Scientist: How does a small helical binder grip a surface where hydrophobic side chains lie among glutamines and glutamates? Covering the first kind is favorable, but covering the second costs them their water. The target is the outer membrane chaperone Skp (OmpH) from Leadbetterella byssophila.

Target sequence: MKKTIFTLLFTLIGLSTIAQAKKVTVAYIFEDYIFENYNGVKKLNEELQKKQEEYQTAFNKIALEYQDANVKYQESMKNIANETSESINSKLKKVQELRAAAEQQQKDAEKELQEYMGVNIARVKNEIKAAAEKVSQQKGFQYVLTRNKADTPMSPYRVVLYTKDTAVPNISDEVLKILNGK

Starting binder, 63 residues with two helices: MSEEMKKFVSFLIRRQRLTILALEELAKDSDGDDEKAEEEAKIVKEIFKKFFKKMFKLFFLLF

Here is the predicted structure of the unmutated complex.
């Protein structure tokens, strides 16, 4: 009985030592690292660049038509005695319409790109959040903080002022694995 | 949509027009050499693609 009680006491002391082991409830991600390695971001960047090229092509078509119409109008103005009033006014109207079309195309492109970026950036950020939640549910994290590996002039919104990196898990790779379907 | 995002997008679209104007000036300077003008246009296009990605990254990380 005394040996059994002594053995239970050593076992209980050992369990208390194990129970005092650090419990980590905070993790972090490097959002700049995720940006560079998430295929969904890579795809969004490509889609944005394609849209911008399409806007450029549409603008160039209108700009060339405007230039041609303007040359024809200026030529008619140099030889106005050989032109009818209706012909001059028709050419002027075409120049004015093409200028307005070029300006409207720029306004439409700005609006469309603003809406597209707003929706798709928000979607991508929610996907990152959901992946971080999934890792956190699996590993028992209560908080996931965002960080950036690189200093940038545009990083005035740093949340983490200090971390002991050896004590706080970096879950960027686990989050990225979920995001990329691995 | 934030006012900063509207300004950023407006800058990107207006820069696209300025890039076109620069390509037209380069074509004039190439003395009718279509191969040289096409190569110069490729270089400017690639520079703009890299610039766009950098600005997109900065905007993405801000918000």
């Amino acid at each position: 009985m005394k040996k059994t009680i002594f053995t239970l006491l050593f076992t209980l002391i050992g369990l208390s030592t194990i129970a005092q082991a650090k419990k980590v409830t905070v993790a972090y991600i490097f959002e700049d690292y995720i940006f560079e390695n998430y295929n969904g971001v890579k795809k969004l960047n490509e889609e944005l660049q394609k849209k911008q090229e399409e806007y450029q092509t549409a603008f160039n078509k209108i700009a060339l038509e405007y230039q041609d119409a303007n040359v024809k109008y200026q030529e008619s103005m140099k030889n106005i005695a050989n032109e009818t009033s209706e012909s001059i006014n028709s050419k002027l109207k075409k120049v004015q319409e093409l200028r307005a079309a070029a300006e409207q195309q720029q306004k439409d492109a700005e609006k469309e790109l603003q809406e597209y970026m707003g929706v798709n950036i928000a979607r991508v950020k929610n996907e990152i959040k959901a992946a971080a939640e999934k890792v956190s549910q699996q590993k028992g994290f209560q908080y996931v903080l965002t960080r950036n590996k690189a200093d940038t002039p545009m990083s005035p919104y740093r949340v983490v002022l200090y971390t002991k990196d050896t004590a706080v898990p970096n879950i960027s790779d686990e989050v990225l694995k979920i995001l990329n379907g691995k | 949509m934030s006012e900063e995002m509207k300004k950023f997008v407006s800058f990107l679209i207006r820069r696209q027009r300025l890039t076109i104007l620069a390509l037209e000036e380069l074509a004039k300077d190439s003395d009718g050499d279509d191969e040289k003008a096409e190569e110069e246009a490729k270089i400017v296009k690639e520079i703009f693609k890299k610039f766009f990605k950098k600005m997109f990254k900065l905007f993405f990380l801000l918000f």

Colleague: Every structure here is computed, and every verdict on binding is a prediction from a modelled interface, not a measurement. Each round is compared with the template, the best design so far.

Scientist: The first round makes F8L, K49N and L62V in the binder. F8 lies against target M117, K49 contacts target Q49 and forms a salt bridge with E53, and L62 meets target M154 and Y157. What happens?

Colleague: Predicted affinity falls sharply, and the model cannot place the binder reliably. Shortening three contacting side chains may cost too much reach, but their effects cannot be separated.

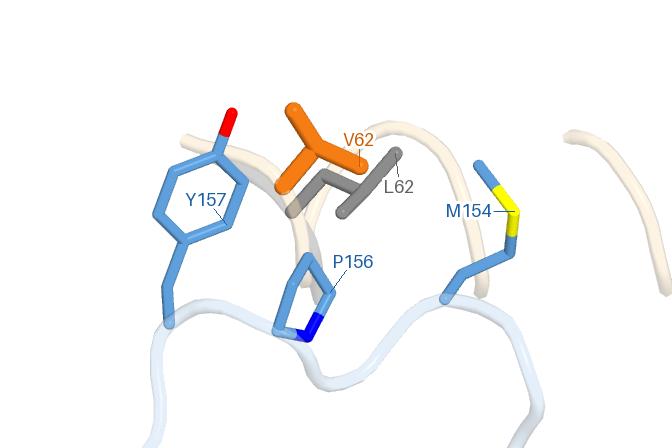
L62V, laid onto the earlier pose, with the old side chain gray, the new one orange, and target M154, P156 and Y157 blue. The close-ups each come from a single predicted structure, whose polar contacts are dashed; some don't hold up in repeat predictions, and the text doesn't count them.

Scientist: What about L12N with F48L? Both old residues meet target Q52, L12 through a backbone hydrogen bond and F48 by packing.

Colleague: The variant is far less likely to bind, by the model, and has no dependable pose. Asparagine is polar and a poor helix former, and leucine covers less than phenylalanine, so either could be responsible.

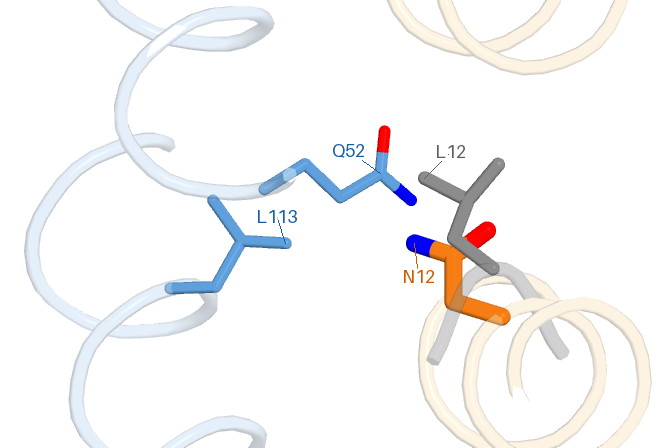
L12N, laid onto the earlier pose, near target Q52 and L113.

Scientist: And M5N with K49N? M5 only grazes target Q114, M117 and G118, while K49 holds target Q49 and E53.

Colleague: Computed binding goes down steeply, again without a trustworthy pose. Suspicion falls on asparagine at binder position 49, though both rounds containing it carry other changes.

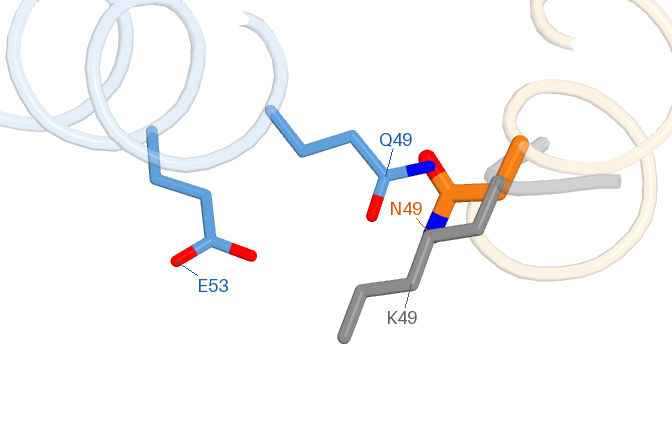
K49N beside target Q49 and E53.

Scientist: Suppose that lysine changes by K49Q, together with I20V. I20 rests on target Q56 and N60.

Colleague: Predicted affinity is about level, so the template stays. V20 only brushes target N60, while the new glutamine keeps the contact with target Q49 and hydrogen-bonds to E53. A neutral donor can apparently stand in for the salt bridge.

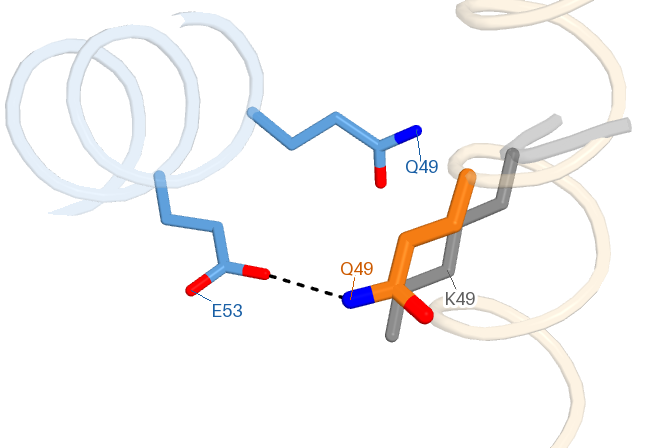
Binder K49Q with target Q49 and E53.

Scientist: What does K28N do alone? K28, on the first helix, has no steady partner on the target.

Colleague: Computed binding hardly moves, and the change is dropped. Some contacts rearrange elsewhere, but N28 finds no partner either, which probably explains the indifference.

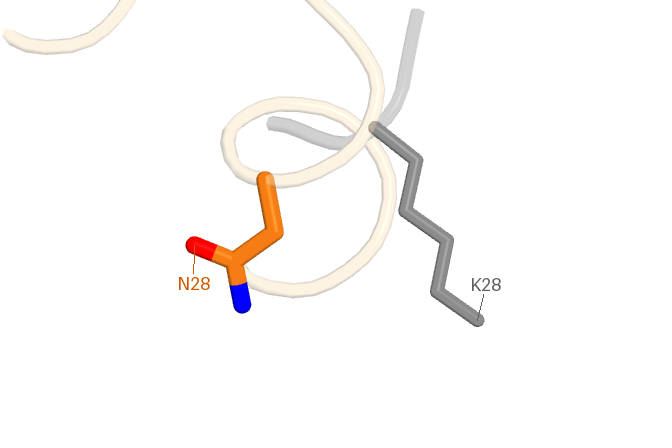
K28N, with no target residue close enough to draw.

Scientist: L21 on the same helix also lacks a steady contact. How does L21F fare?

Colleague: It is predicted to strengthen binding, and this becomes the template. The pose shifts, F21 lies against target N60, A63, L64 and Q67, and binder R14 gains a salt bridge with target E110. The larger ring seems to reach a surface that leucine leaves uncovered.

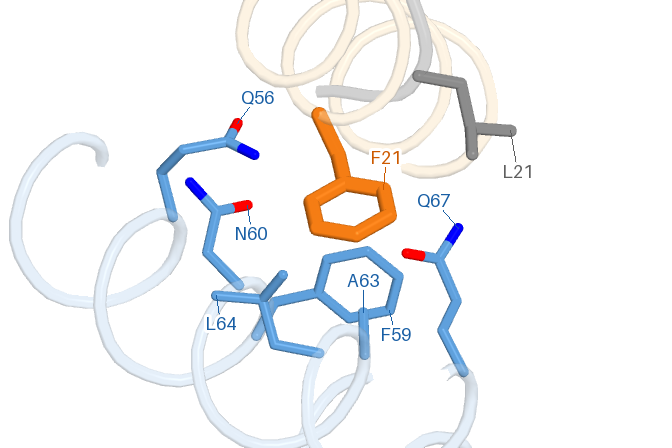
L21F, with the old binder laid onto the new pose, near target N60, A63, L64 and Q67.

Scientist: Next come K6R and F52Q. K6 skims target Q114, and F52 sits among target L48, Q52 and L113.

Colleague: The pair is predicted to destabilize the complex severely, and no reliable pose emerges. Placing a polar amide between two target leucines is the likelier cause, although K6R may contribute.

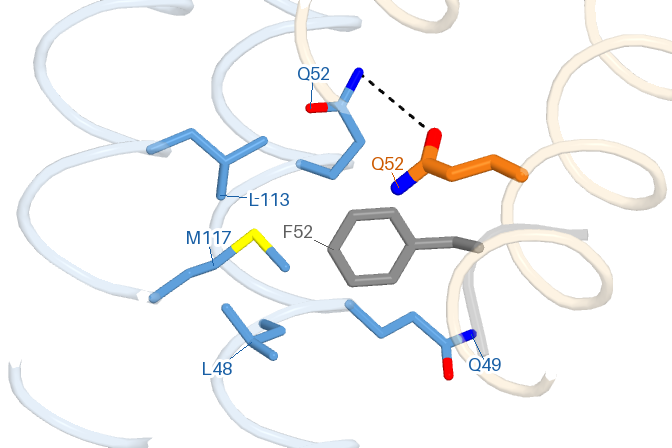
F52Q among target L48, Q52 and L113.

Scientist: What of R17V with A41L? R17 contacts target Y55, Q56 and F59 and hydrogen-bonds to Q106, while A41 has no lasting contact.

Colleague: Predicted affinity rises, and both changes enter the template. V17 retains the packing with target F59 and a backbone hydrogen bond to Q56, while L41 has no steady partner. A compact hydrophobic group may be cheaper to bury beside that ring than arginine, but neither change is isolated.

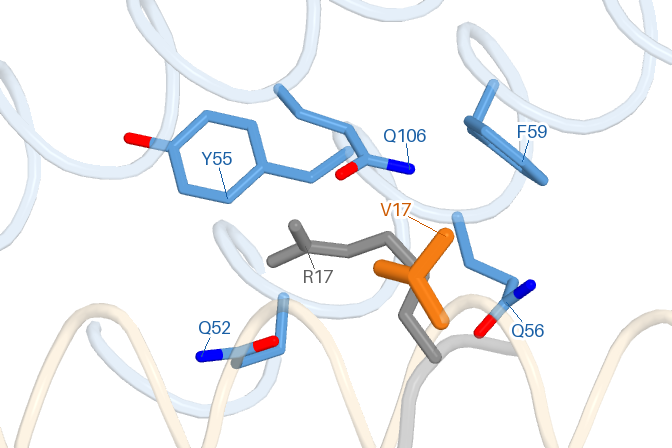
R17V near target Y55, Q56, F59 and Q106.

Scientist: Binder E24 hydrogen-bonds to target N60. What follows from E24F?

Colleague: Computed binding goes down, so E24 stays. F24 does reach target A63 and L64, but the hydrogen bond disappears, as does the salt bridge from binder R14 to target E110. In this setting the new packing may not repay those losses.

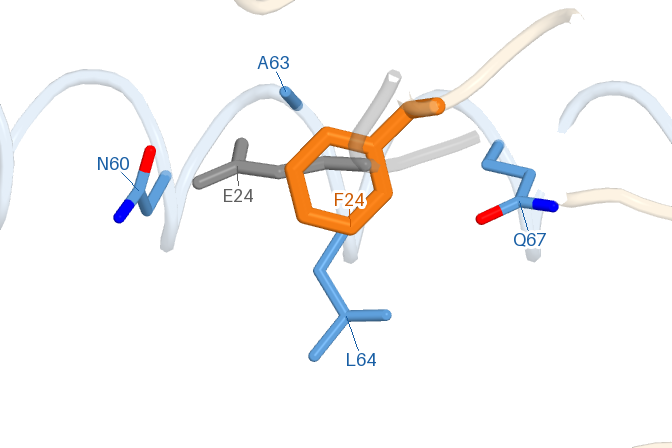
E24F, with the old binder laid onto the new pose, near target N60, A63, L64 and Q67.

Scientist: Now take I13S, K28Y and F60A. I13 meets target E110 and L113, and K28 grazes target L64. F60 nestles among target E31, F35, V124, K125 and I128.

Colleague: By the model, this binder is much less likely to bind, and its placement is uncertain. Stripping hydrophobic bulk from both helices at positions 13 and 60 is a plausible cause, with each change's share unknown.

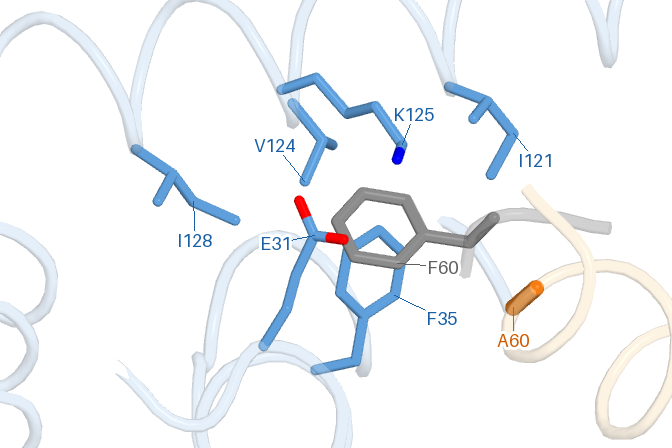
F60A among target E31, F35, I121, V124, K125 and I128.

Scientist: What if E24F comes with K57R? E24 still bonds to target N60, while K57 lies on target F35 and forms a salt bridge with E36.

Colleague: Together they are predicted to stabilize the complex, and both are kept. F24 covers target N60, A63 and L64, R57 preserves the ring contact and salt bridge, and binder I13 gains target Y55 and F59. Since E24F alone loses on the same template, K57R makes the difference here. Its own contacts do not explain why, though a subtle reseating is possible.

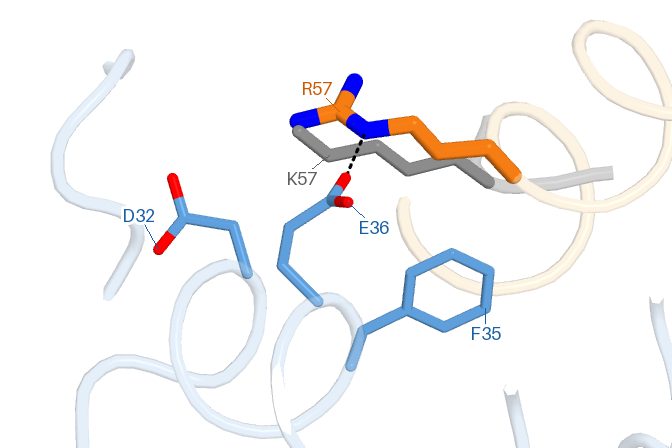
K57R beside target D32, F35 and E36.

Scientist: How about R15S, K28N and D31G? K28 now touches target Q67, while R15 and the loop residue D31 have no steady partners.

Colleague: Computed binding goes up, and the template takes all three. N28 still touches target Q67, and the other two remain without partners. These contacts offer little explanation, but glycine might ease the turn between the helices.

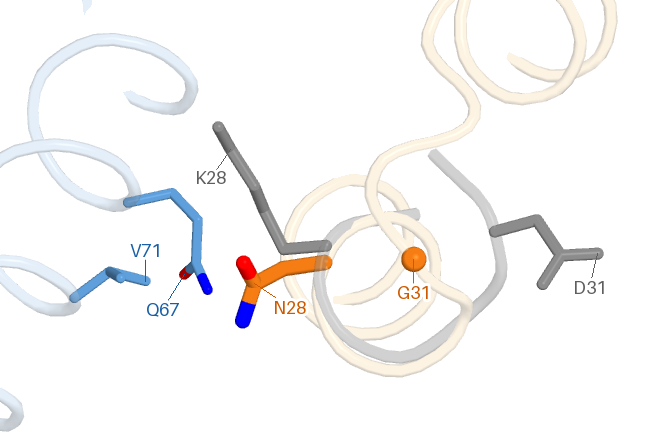
K28N and D31G with target Q67 and V71.

Scientist: On the second helix, consider L41K, K45H and K49W. L41 now contacts target Q56 and N60. K45 meets target Q56 and pairs with the charge of E53, and K49 lies along target Q49, Q52 and E53.

Colleague: Predicted affinity falls a long way. K41 keeps the old contacts, H45 hydrogen-bonds to target Q52 and E53 in place of the salt bridge, and W49 turns toward target N45, L48 and Q49. Binder I13 also loses target Y55 and L113, so the bulky tryptophan may disturb the wider fit, though it is not tested alone.

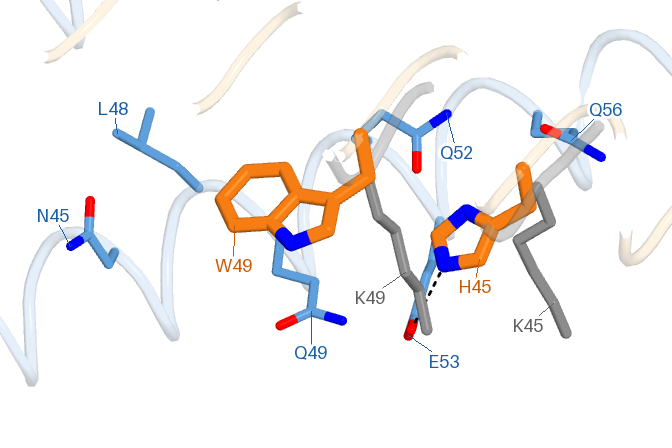
K45H and K49W near target N45, L48, Q49, Q52, E53 and Q56.

Scientist: And M1Q, N28F and F56N? M1 rests on target Q114, M117 and G118, and N28 on target Q67. F56 is surrounded by target F35, L44, L48, M117 and I121.

Colleague: They are predicted to weaken binding greatly, leaving no credible pose. F56N is the chief suspect, because those hydrophobic side chains offer an amide little to replace its water.

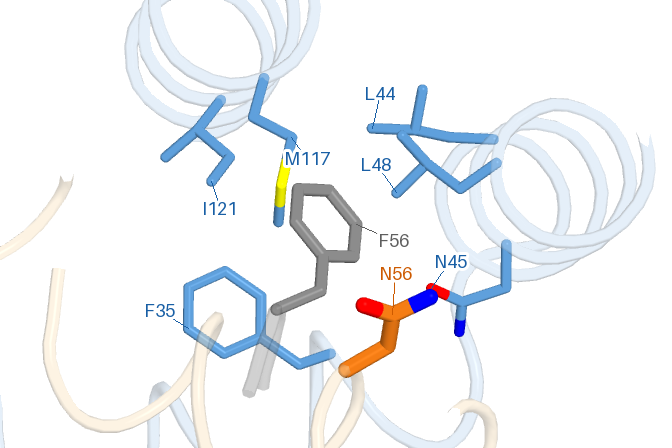
F56N among target F35, L44, L48, M117 and I121.

Scientist: I20V and K49Q return on the present template. I20 now contacts target Q56, F59 and N60, and K49 contacts target Q49, Q52 and E53. What is the result?

Colleague: This time computed binding goes down sharply. V20 keeps only target F59, the glutamine makes only glancing contacts, and binder I13 loses target F59 and Q106. The pair is neutral in the starting design, so its cost seems to depend on how the binder is seated.

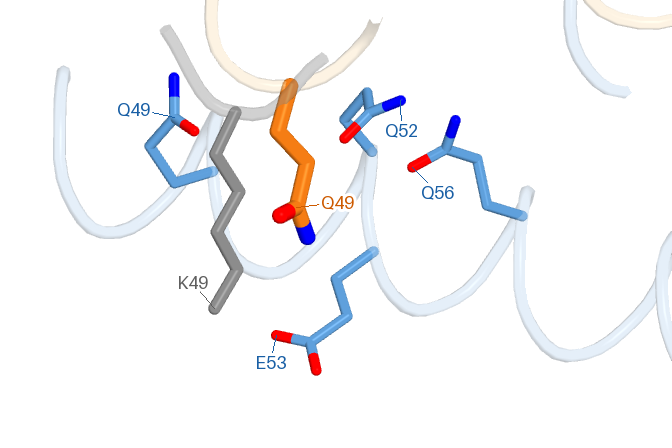
Binder K49Q near target Q49, Q52, E53 and Q56.

Scientist: Then what about K49Q with L23V and F63S? K49 has those same partners, L23 has no steady one, and the terminal F63 just brushes target K125.

Colleague: This design is more likely to bind, by the model, and becomes the template. Binder Q49 hydrogen-bonds to target Q52 and E53, S63 makes a backbone hydrogen bond to target K125, and V23 stays unpartnered. Glutamine can evidently fit, which points to I20V in the previous round, although the accompanying changes could be compensating here.

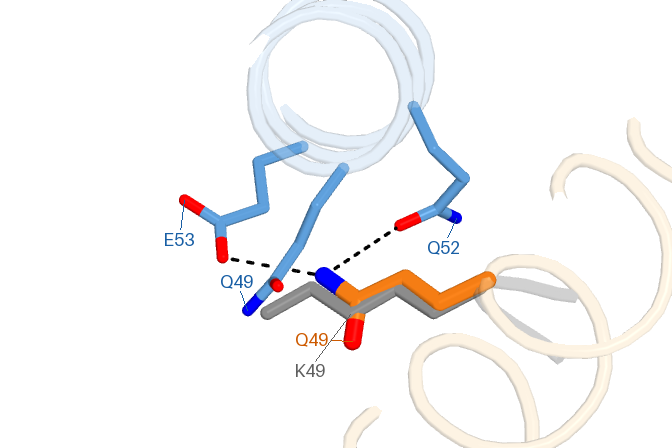
Binder K49Q with target Q49, Q52 and E53.

Scientist: What do F24H and K45H do? F24 covers target N60, A63 and L64. K45 lies against target E53 and has a backbone hydrogen bond to Q56.

Colleague: Predicted affinity is essentially unchanged, and the template stands. H24 hydrogen-bonds to target N60 while still covering A63 and L64, and H45 keeps the lysine's contacts. Histidine appears able to do both jobs.

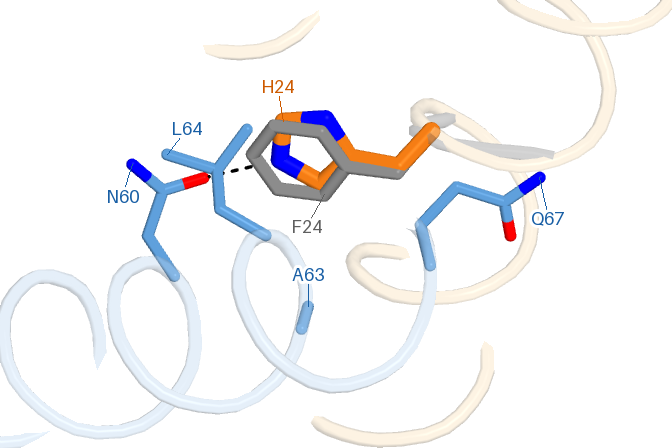
F24H near target N60, A63, L64 and Q67.

Scientist: And F24H with E25D and K45P? F24 and K45 start from those same contacts, and E25 grazes target Q67.

Colleague: These changes are predicted to weaken binding and are not kept. H24 sits much as before, D25 has no steady contact, and P45 touches target Q56 but loses E53. Binder L41 also loses target Q56 and N60. Since F24H is tolerated in the previous round, proline distorting the helix is the likeliest reason, though aspartate also favors helices less than glutamate.

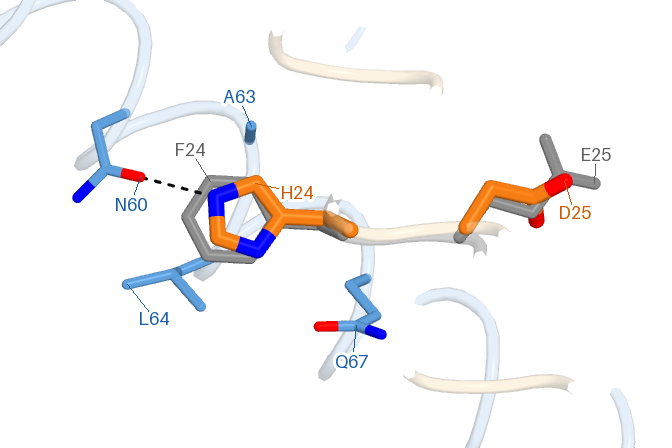
F24H and E25D with target N60, A63, L64 and Q67.

Scientist: Which design is best overall?

Colleague: The one carrying R15S, R17V, L21F, L23V, E24F, K28N, D31G, A41L, K49Q, K57R and F63S. Its predicted affinity is far above the start's, and its interface is modelled with confidence.

Final sequence: MSEEMKKFVSFLIRSQVLTIFAVFELANDSGGDDEKAEEELKIVKEIFQKFFKKMFRLFFLLS

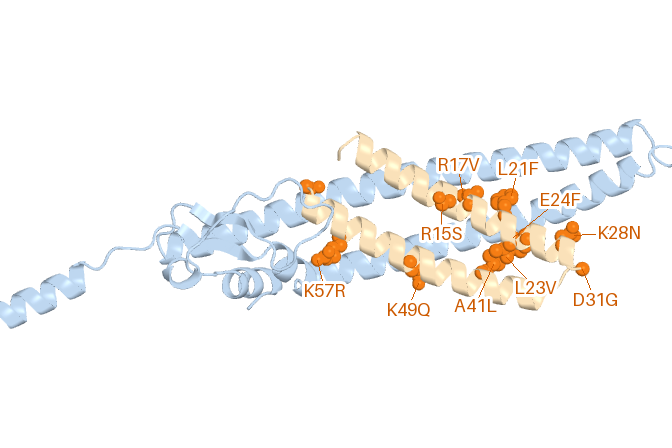
The final complex, with the target pale blue, the binder pale orange, and side chains that differ from the start as orange spheres.

Scientist: So what does this target want from a binder?

Colleague: The predictions favor large hydrophobic side chains on both helices. On the second, binder F52 meets target Y55 and L113, while binder F56 and F60 cover the patch around target F35 and I121. On the first, binder I13, V17 and I20 gather around target F59. The clearest single gain is the ring at binder position 21, which ends up against target A63, Y66 and A102. Position 24 accepts phenylalanine or histidine when binder R57 is present.

For the target's acidic residues, the predictions favor arginine at binder position 57 facing target E36. Near target E53, they accept lysine or histidine at binder position 45 and lysine or glutamine at 49.

They argue against small or polar replacements at binder positions 13, 52, 56 and 60, shortening I20 in the later pose, asparagine or tryptophan at 49, and proline within the helix. Those warnings are inferred from grouped changes, and the same change can fare differently as the residues around it change.